# Fitting a nanobody to the strands of ribosomal protein eL33

An exposed face of β-strands is a difficult thing to grip. On the large ribosomal subunit protein eL33 from Thermoprotei, this site mixes nonpolar side chains with hydroxyl groups and positive charges, so a binder has to cover the former while leaving the polar groups with partners or access to water. The structures here are computed, and every reported effect on binding comes from calculation rather than experiment.

Target sequence: MSEQQTKHIRGVIMGYRRGSNTQYNNQVLVKVFIEPKLVGTLVGAKVIASDRYGNVYRGKIIRIHSFNKSIAVVVFKPNIPGQMIGQLVTIIPRR

Starting nanobody: DVQLQASGGGSVQAGGSLRLSCVASQNIETFFELGWYRQVPGSQRERVALISDDEIQYAGSVEGRFTISRDNAKNSIYLQMNNLKPEDSAVYYCRALGDRQYWGQGTQVTVSS

In silico complex, binder last:
């Protein structure tokens, strides 16, 4: 069916993942704007962000942090600078 | 791959208008972000305007004066620049961002006082 559905999903960078006394600078939490029941399907999805200078940051969802809140853990290469916290990202599902 | 051809630059006196065009070699609907950037020699390139599925954004210095738009049928994006000021003088580049990013070659805008 040729429907006008979005080929990508939006989200927002929430911050760096933290453990006890540790900050994992290469891992960020991303709120994903998708129904919670679908968030588990996004493991392995590509994540793309761009800043106001045109730099591109590429990441991948490595696991789901909270299914109920649709929060994923994303690894970016290169690492996300702090100025990107609060910025929108685009999530491209595998398939 | 994808090529972007920017045009419409030129010289204009302050208060004037220009319309920039950028034509893509393929369907622009495949990109989730399209935009215009500008660069003055010796400075970092900076975003002027952005259009995506969900939003349009402008740099504060151009808000209210510049308008980004697109025409999917012509695979084109545009930047209407009104009330131009000398500080708007720069090379303007269009960019398309999808799985990969693509840049146009740039078009010079020169605003004289």
């Amino acid at each position: 069916m040729s429907e006008q559905q979005t080929k990508h999903i939006r989200g927002v960078i929430m911050g760096y993942r933290r453990g006890s006394n540790t900050q994992y600078n290469n891992q960020v939490l991303v709120k994903v704007f998708i129904e919670p029941k679908l968030v588990g399907t996004l493991v392995g999805a590509k994540v793309i962000a761009s800043d106001r200078y045109g730099n591109v940051y590429r990441g991948k969802i490595i696991r789901i942090h909270s299914f109920n809140k649709s929060i994923a853990v994303v690894v970016f290469k290169p690492n996300i600078p702090g100025q990107m916290i609060g910025q929108l990202v685009t999530i491209i599902p595998r398939r | 791959d994808v090529q972007l051809q920017a045009s419409g630059g030129g010289s204009v006196q302050a208060g004037g208008s220009l319309r920039l065009s950028c034509v893509a070699s393929q369907n622009i609907e495949t990109f989730f972000e399209l935009g215009w950037y500008r660069q003055v020699p010796g400075s970092q390139r900076e975003r002027v305007a952005l259009i995506s599925d969900d939003e349009i954004q402008y740099a504060g210095s151009v808000e209210g004066r510049f308008t980004i738009s697109r025409d999917n049928a012509k695979n084109s994006i545009y930047l209407q620049m009104n009330n131009l000021k000398p500080e708007d003088s720069a090379v303007y580049y269009c960019r398309a961002l999808g799985d990969r990013q693509y840049w146009g070659q740039g078009t010079q805008v020169t605003v004289s006082s």

Residues are numbered sequentially along each chain, without an antibody numbering scheme. All changes were made in the binder, each trial building on the best design so far, called the parent.

## CDR1 and CDR2 near the target's H8 and R10

The first trial combined E33->R and D53->E. The binder's E33 had grazed the target's S50, while D53 hydrogen-bonded to the target's H8. Predicted binding was far weaker. The model could not place the variant confidently, so no new contacts explain the loss.

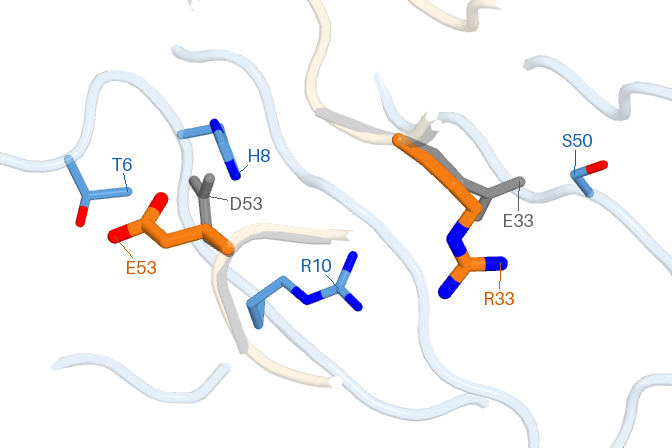
E33->R and D53->E laid onto the parent's pose near T6, H8, R10 and S50, with old side chains gray, new ones orange and target residues blue. The close-ups each come from a single predicted structure, whose polar contacts are dashed; some don't hold up in repeat predictions, and the text doesn't count them.

Next came F32->Y and S52->V. F32 had rested on the target's H8, I48 and T90, and S52 had only brushed its R10. The pair was predicted to strengthen binding and became the parent. Y32 kept those contacts, reached the target's I92 and made a backbone hydrogen bond to R10, against which V52 now packed. Fuller coverage of the strands probably helped, though either change could be responsible.

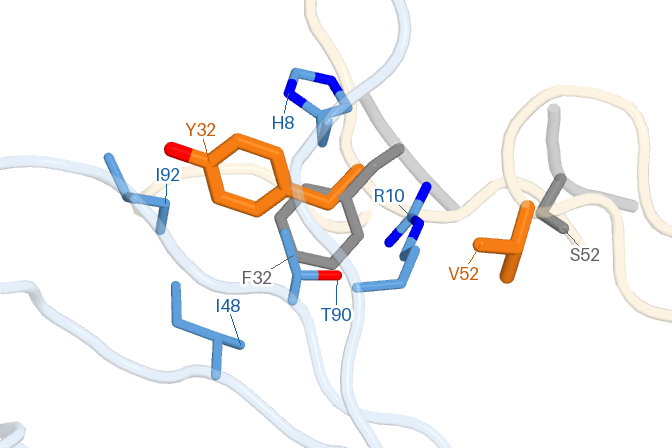
F32->Y and S52->V with the target's H8, R10, I48, T90 and I92.

F31->M replaced a residue that skimmed the target's H8, and D53->W one that now lay against its K7 and formed a salt bridge with R10. This variant was expected to be a weaker binder. M31 found no steady partner. W53 settled on the target's H8, R10 and T90, but Y32 lost H8 and V52 lost R10, suggesting that the large ring displaced its neighbors.

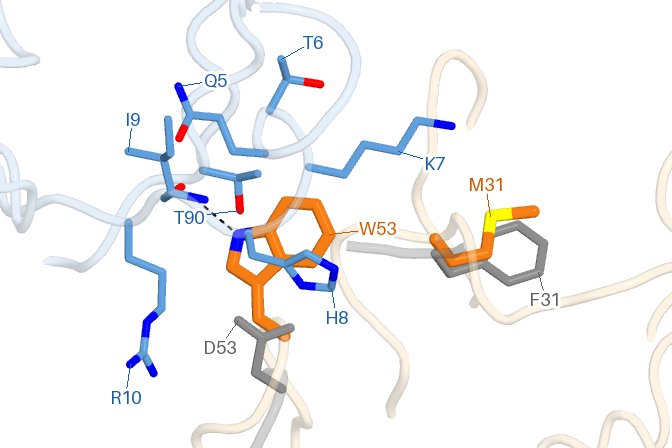
D53->W and F31->M near the target's K7, H8, R10 and T90.

## The edges of the site

The fourth trial paired D54->S with Q101->M. In the parent, D54 formed a salt bridge with the target's K7, while Q101 hydrogen-bonded to the target's G54 backbone and leaned on V56. The combination was computed to be unfavorable. S54 made no lasting contact and M101 kept only the packing, so the missing polar interactions are a plausible cause.

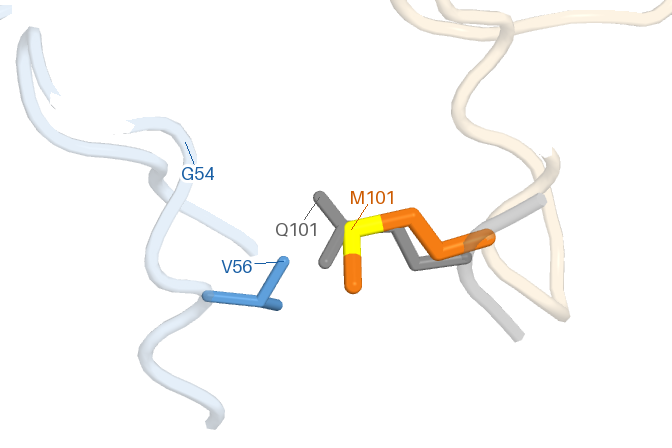
Q101->M beside the target's G54 and V56.

E55->L was tried alone, at a CDR2 position in faint contact with the target's L88. Predicted binding was stronger, and the change was carried forward. L55 still hardly touched L88, while the binder's R95 regained a hydrogen bond to the target's G54 backbone. Direct packing explains little here, but a leucine may be easier than a charged group to shield from water beside a nonpolar residue.

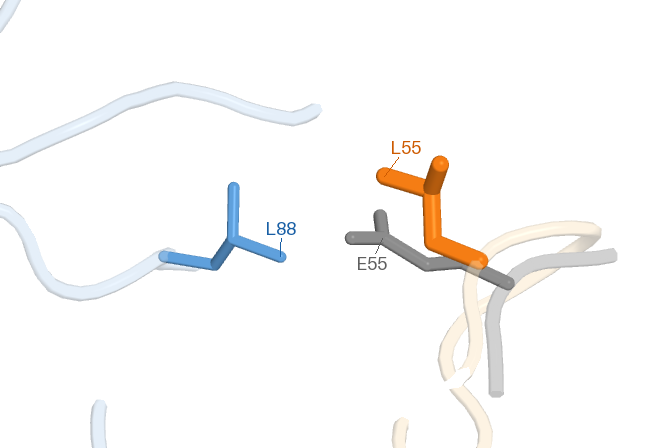
E55->L beside the target's L88.

E29->S and F31->L altered CDR1 residues that both brushed the target's H8. Predicted binding was essentially unchanged, and the parent stayed. S29 met the target's Q5, L31 remained marginal, and hydrogen bonds appeared from the binder's T30 and R70 to the target's H8 and Q5. Contacts gained at this fringe apparently need not add up to an advantage.

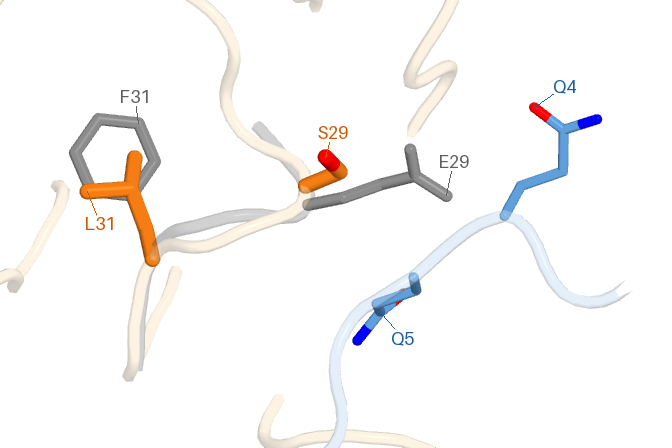
E29->S and F31->L near the target's Q4 and Q5.

## CDR1 and CDR3 over the strands

The seventh trial made Y32->L and Q57->D. Y32 spanned the target's H8, I48, T90 and I92, whereas Q57 just reached its L88. The variant was much less likely to bind, by the model. L32 held only H8 and T90, without the backbone bond to R10, and D57 had no steady contact. Uncovering the isoleucines may have been costly, as may placing a charge near L88.

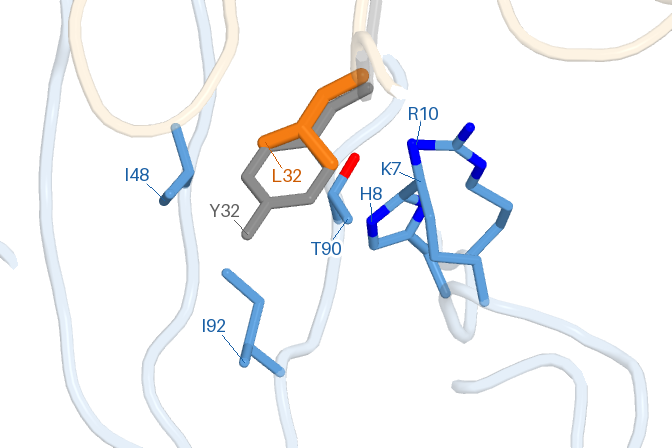
Y32->L among the target's H8, R10, I48, T90 and I92.

Y32->L was then paired with T30->I, at a position grazing the target's H8. This was predicted to weaken binding greatly. I30 made no stable contact, L32 retained only H8, and the binder's L97 came away from the target's I48. The loss of packing in both loops is a likely reason.

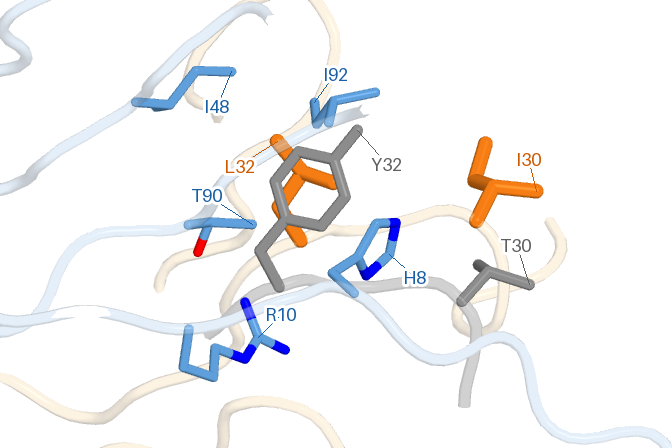
Y32->L and T30->I near the target's H8, I48, T90 and I92.

In CDR3, L97->N and G98->E changed a leucine that sat against the target's I48 and a glycine that skimmed it. The result was computed to be highly unfavorable. No reliable binding geometry emerged, so it is only an inference that polar groups suit this nonpolar spot poorly.

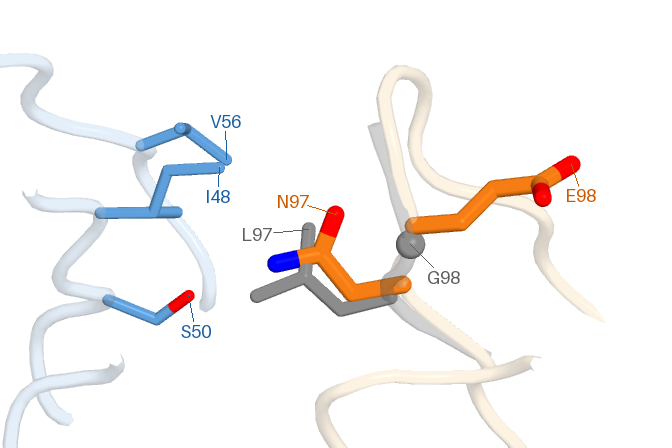
L97->N and G98->E near the target's I48, S50 and V56.

The tenth trial joined T30->D, at the light contact with the target's H8, to Y32->A, which removed the ring lying across the strands. Predicted binding was weaker. D30 stayed peripheral, and A32 kept the backbone bond to the target's R10 but packed only on T90. A methyl group presumably covers too little of this surface.

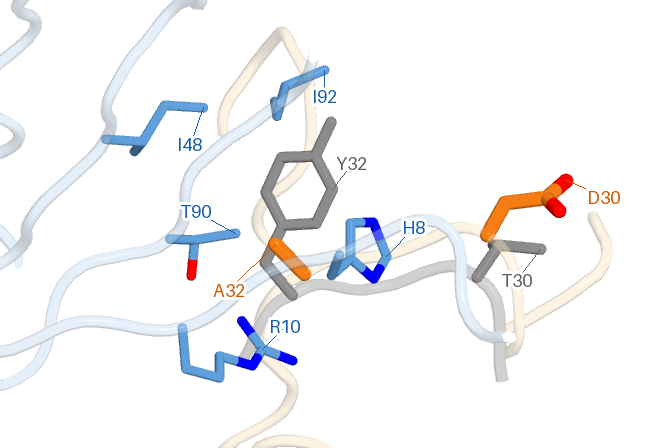
Y32->A and T30->D near the target's H8, R10, I48, T90 and I92.

T30->A and L97->V shortened side chains that had brushed the target's H8 and rested on its I48, respectively. The model expected a far weaker binder. A30 grazed the target's T6, V97 moved from I48 to V56, and Y32 lost its backbone bond to R10. Valine may lack the reach that leucine had.

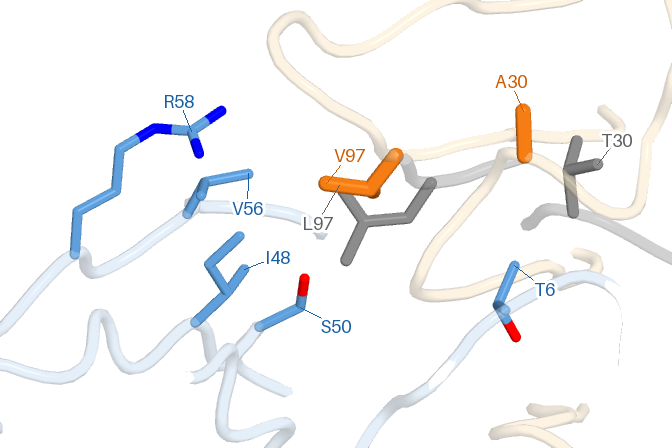
L97->V and T30->A with the target's T6, I48, V56 and R58.

D54->Y and L97->F put rings in place of the aspartate paired with the target's K7 and the leucine on its I48. They were predicted to weaken binding sharply. F97 touched both I48 and V56, but Y54 scarcely met K7, and the hydrogen bonds from the binder's Y32 and R95 to the target's R10 and G54 disappeared. The broken salt bridge, a fit disturbed by extra bulk, or both could account for this.

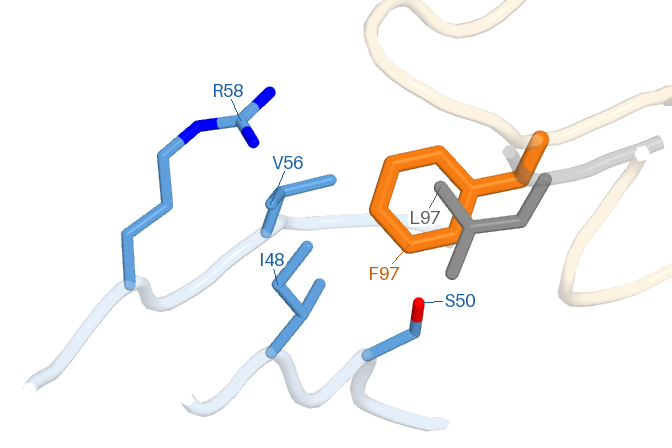
L97->F with the target's I48, S50, V56 and R58.

F31->E and Y32->R introduced charges where F31 skimmed the target's H8 and Y32 covered the neighboring strands. Binding became much less likely, by the model. E31 remained marginal. R32 hydrogen-bonded to H8 and packed on H8, T90 and I92, but missed I48. A flexible cation near the target's R10 is probably a poor substitute for a neutral ring.

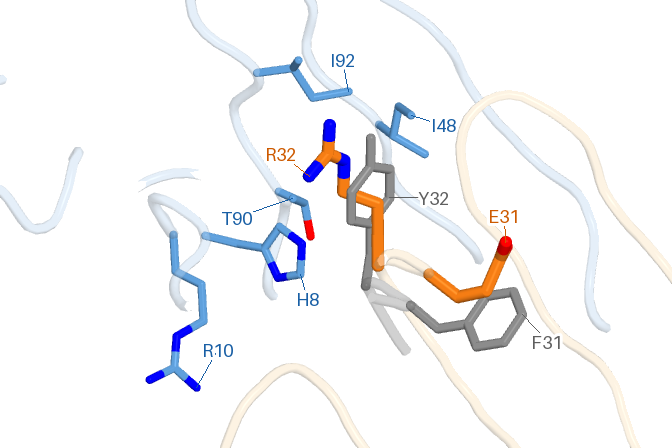
Y32->R and F31->E near the target's H8, R10, I48, T90 and I92.

Y32->D altered the same ring, while R95->F replaced an arginine hydrogen-bonded to the target's S50 and G54 backbone. The pair was computed to be strongly unfavorable. D32 bonded to the target's H8 and packed only on T90, and F95 merely leaned on S50. Each new side chain seems mismatched, with a charge facing nonpolar surface and a nonpolar ring facing hydrogen-bonding groups.

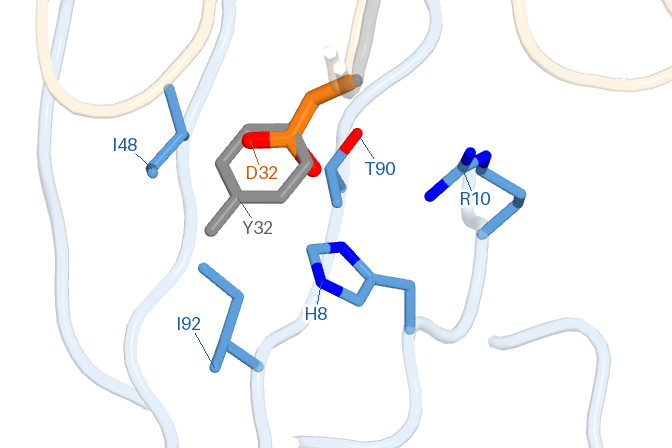
Y32->D among the target's H8, R10, I48, T90 and I92.

## The loops near the target's R58 and R10

Another trial combined Y32->L, at the contact across the strands, with R100->D, where the binder lightly touched the target's R58. This design was expected to be a weaker binder. D100 formed no salt bridge with R58. L32 kept most of the tyrosine's contacts but missed the target's I92, and this better retention may explain a milder loss than in the other Y32->L variants.

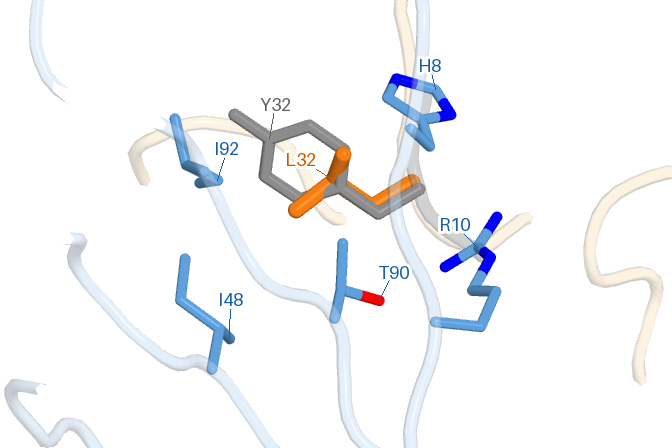
Y32->L with the target's H8, R10, I48, T90 and I92.

D53->G removed a side chain that lay on the target's K7 and formed a salt bridge with R10, while D99->E lengthened a residue with a backbone hydrogen bond to the target's R58. Together they were predicted to strengthen binding, and both were kept. G53 only grazed R10, and E99 preserved the bond to R58. Y32 switched its backbone bond from R10 to T90, and the binder's E33 and R47 gained bonds to the target's S50 backbone, although Q101 lost its contacts. Glycine may have let the loops settle differently, but neither change was tested alone.

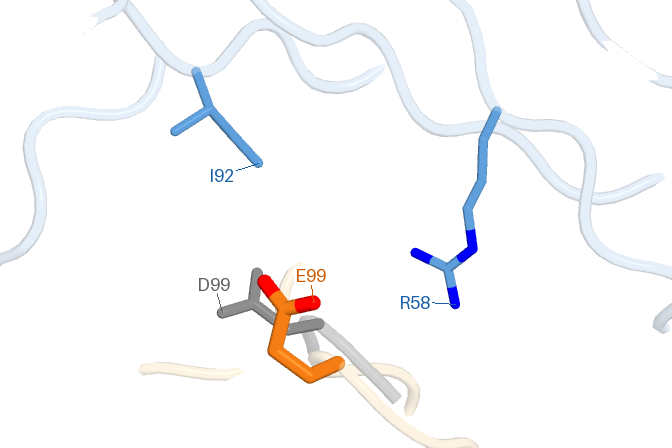
D99->E near the target's R58 and I92.

## The whole interface

The best design overall carried F32->Y, S52->V, D53->G, E55->L and D99->E. Its modelled interface was confident, and its predicted binding was far stronger than that of the starting nanobody.

Final nanobody: DVQLQASGGGSVQAGGSLRLSCVASQNIETFYELGWYRQVPGSQRERVALIVGDLIQYAGSVEGRFTISRDNAKNSIYLQMNNLKPEDSAVYYCRALGERQYWGQGTQVTVSS

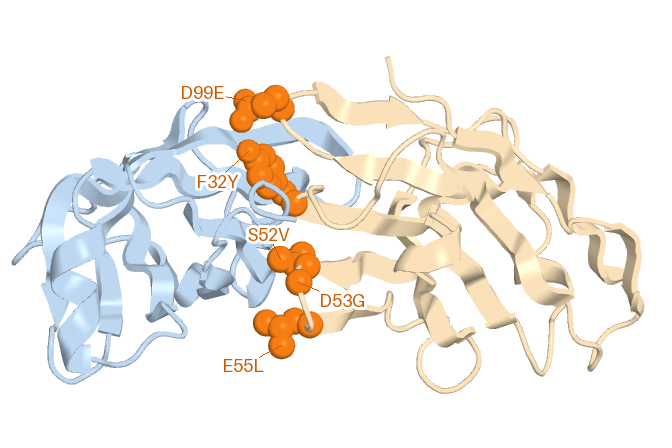
The final complex, with the target pale blue, the binder pale orange and side chains that differ from the start as orange spheres.

The predictions favor an aromatic residue at binder position 32, covering the target's H8, I48, T90 and I92. They also favor nonpolar V52 and L55, which in the final model packed on the target's L88 and, respectively, its R10 and F33. A small residue appears to suit position 53.

Polar contacts complete the interface. The binder's E33, R47 and R95 supplied hydrogen bonds along the target's stretch from S50 to G54, and E99 bonded to R58 through its backbone. Framework residues Y37, Q44 and E46 packed around the target's Y53, though they were never varied.

The predictions argue against small, aliphatic or charged residues at 32, bulk at 53, and replacing D54, R95 or L97, although D54 and L97 were not among the final model's main contacts. These warnings all come from paired changes, so they are firmest where the pattern recurred, above all at position 32.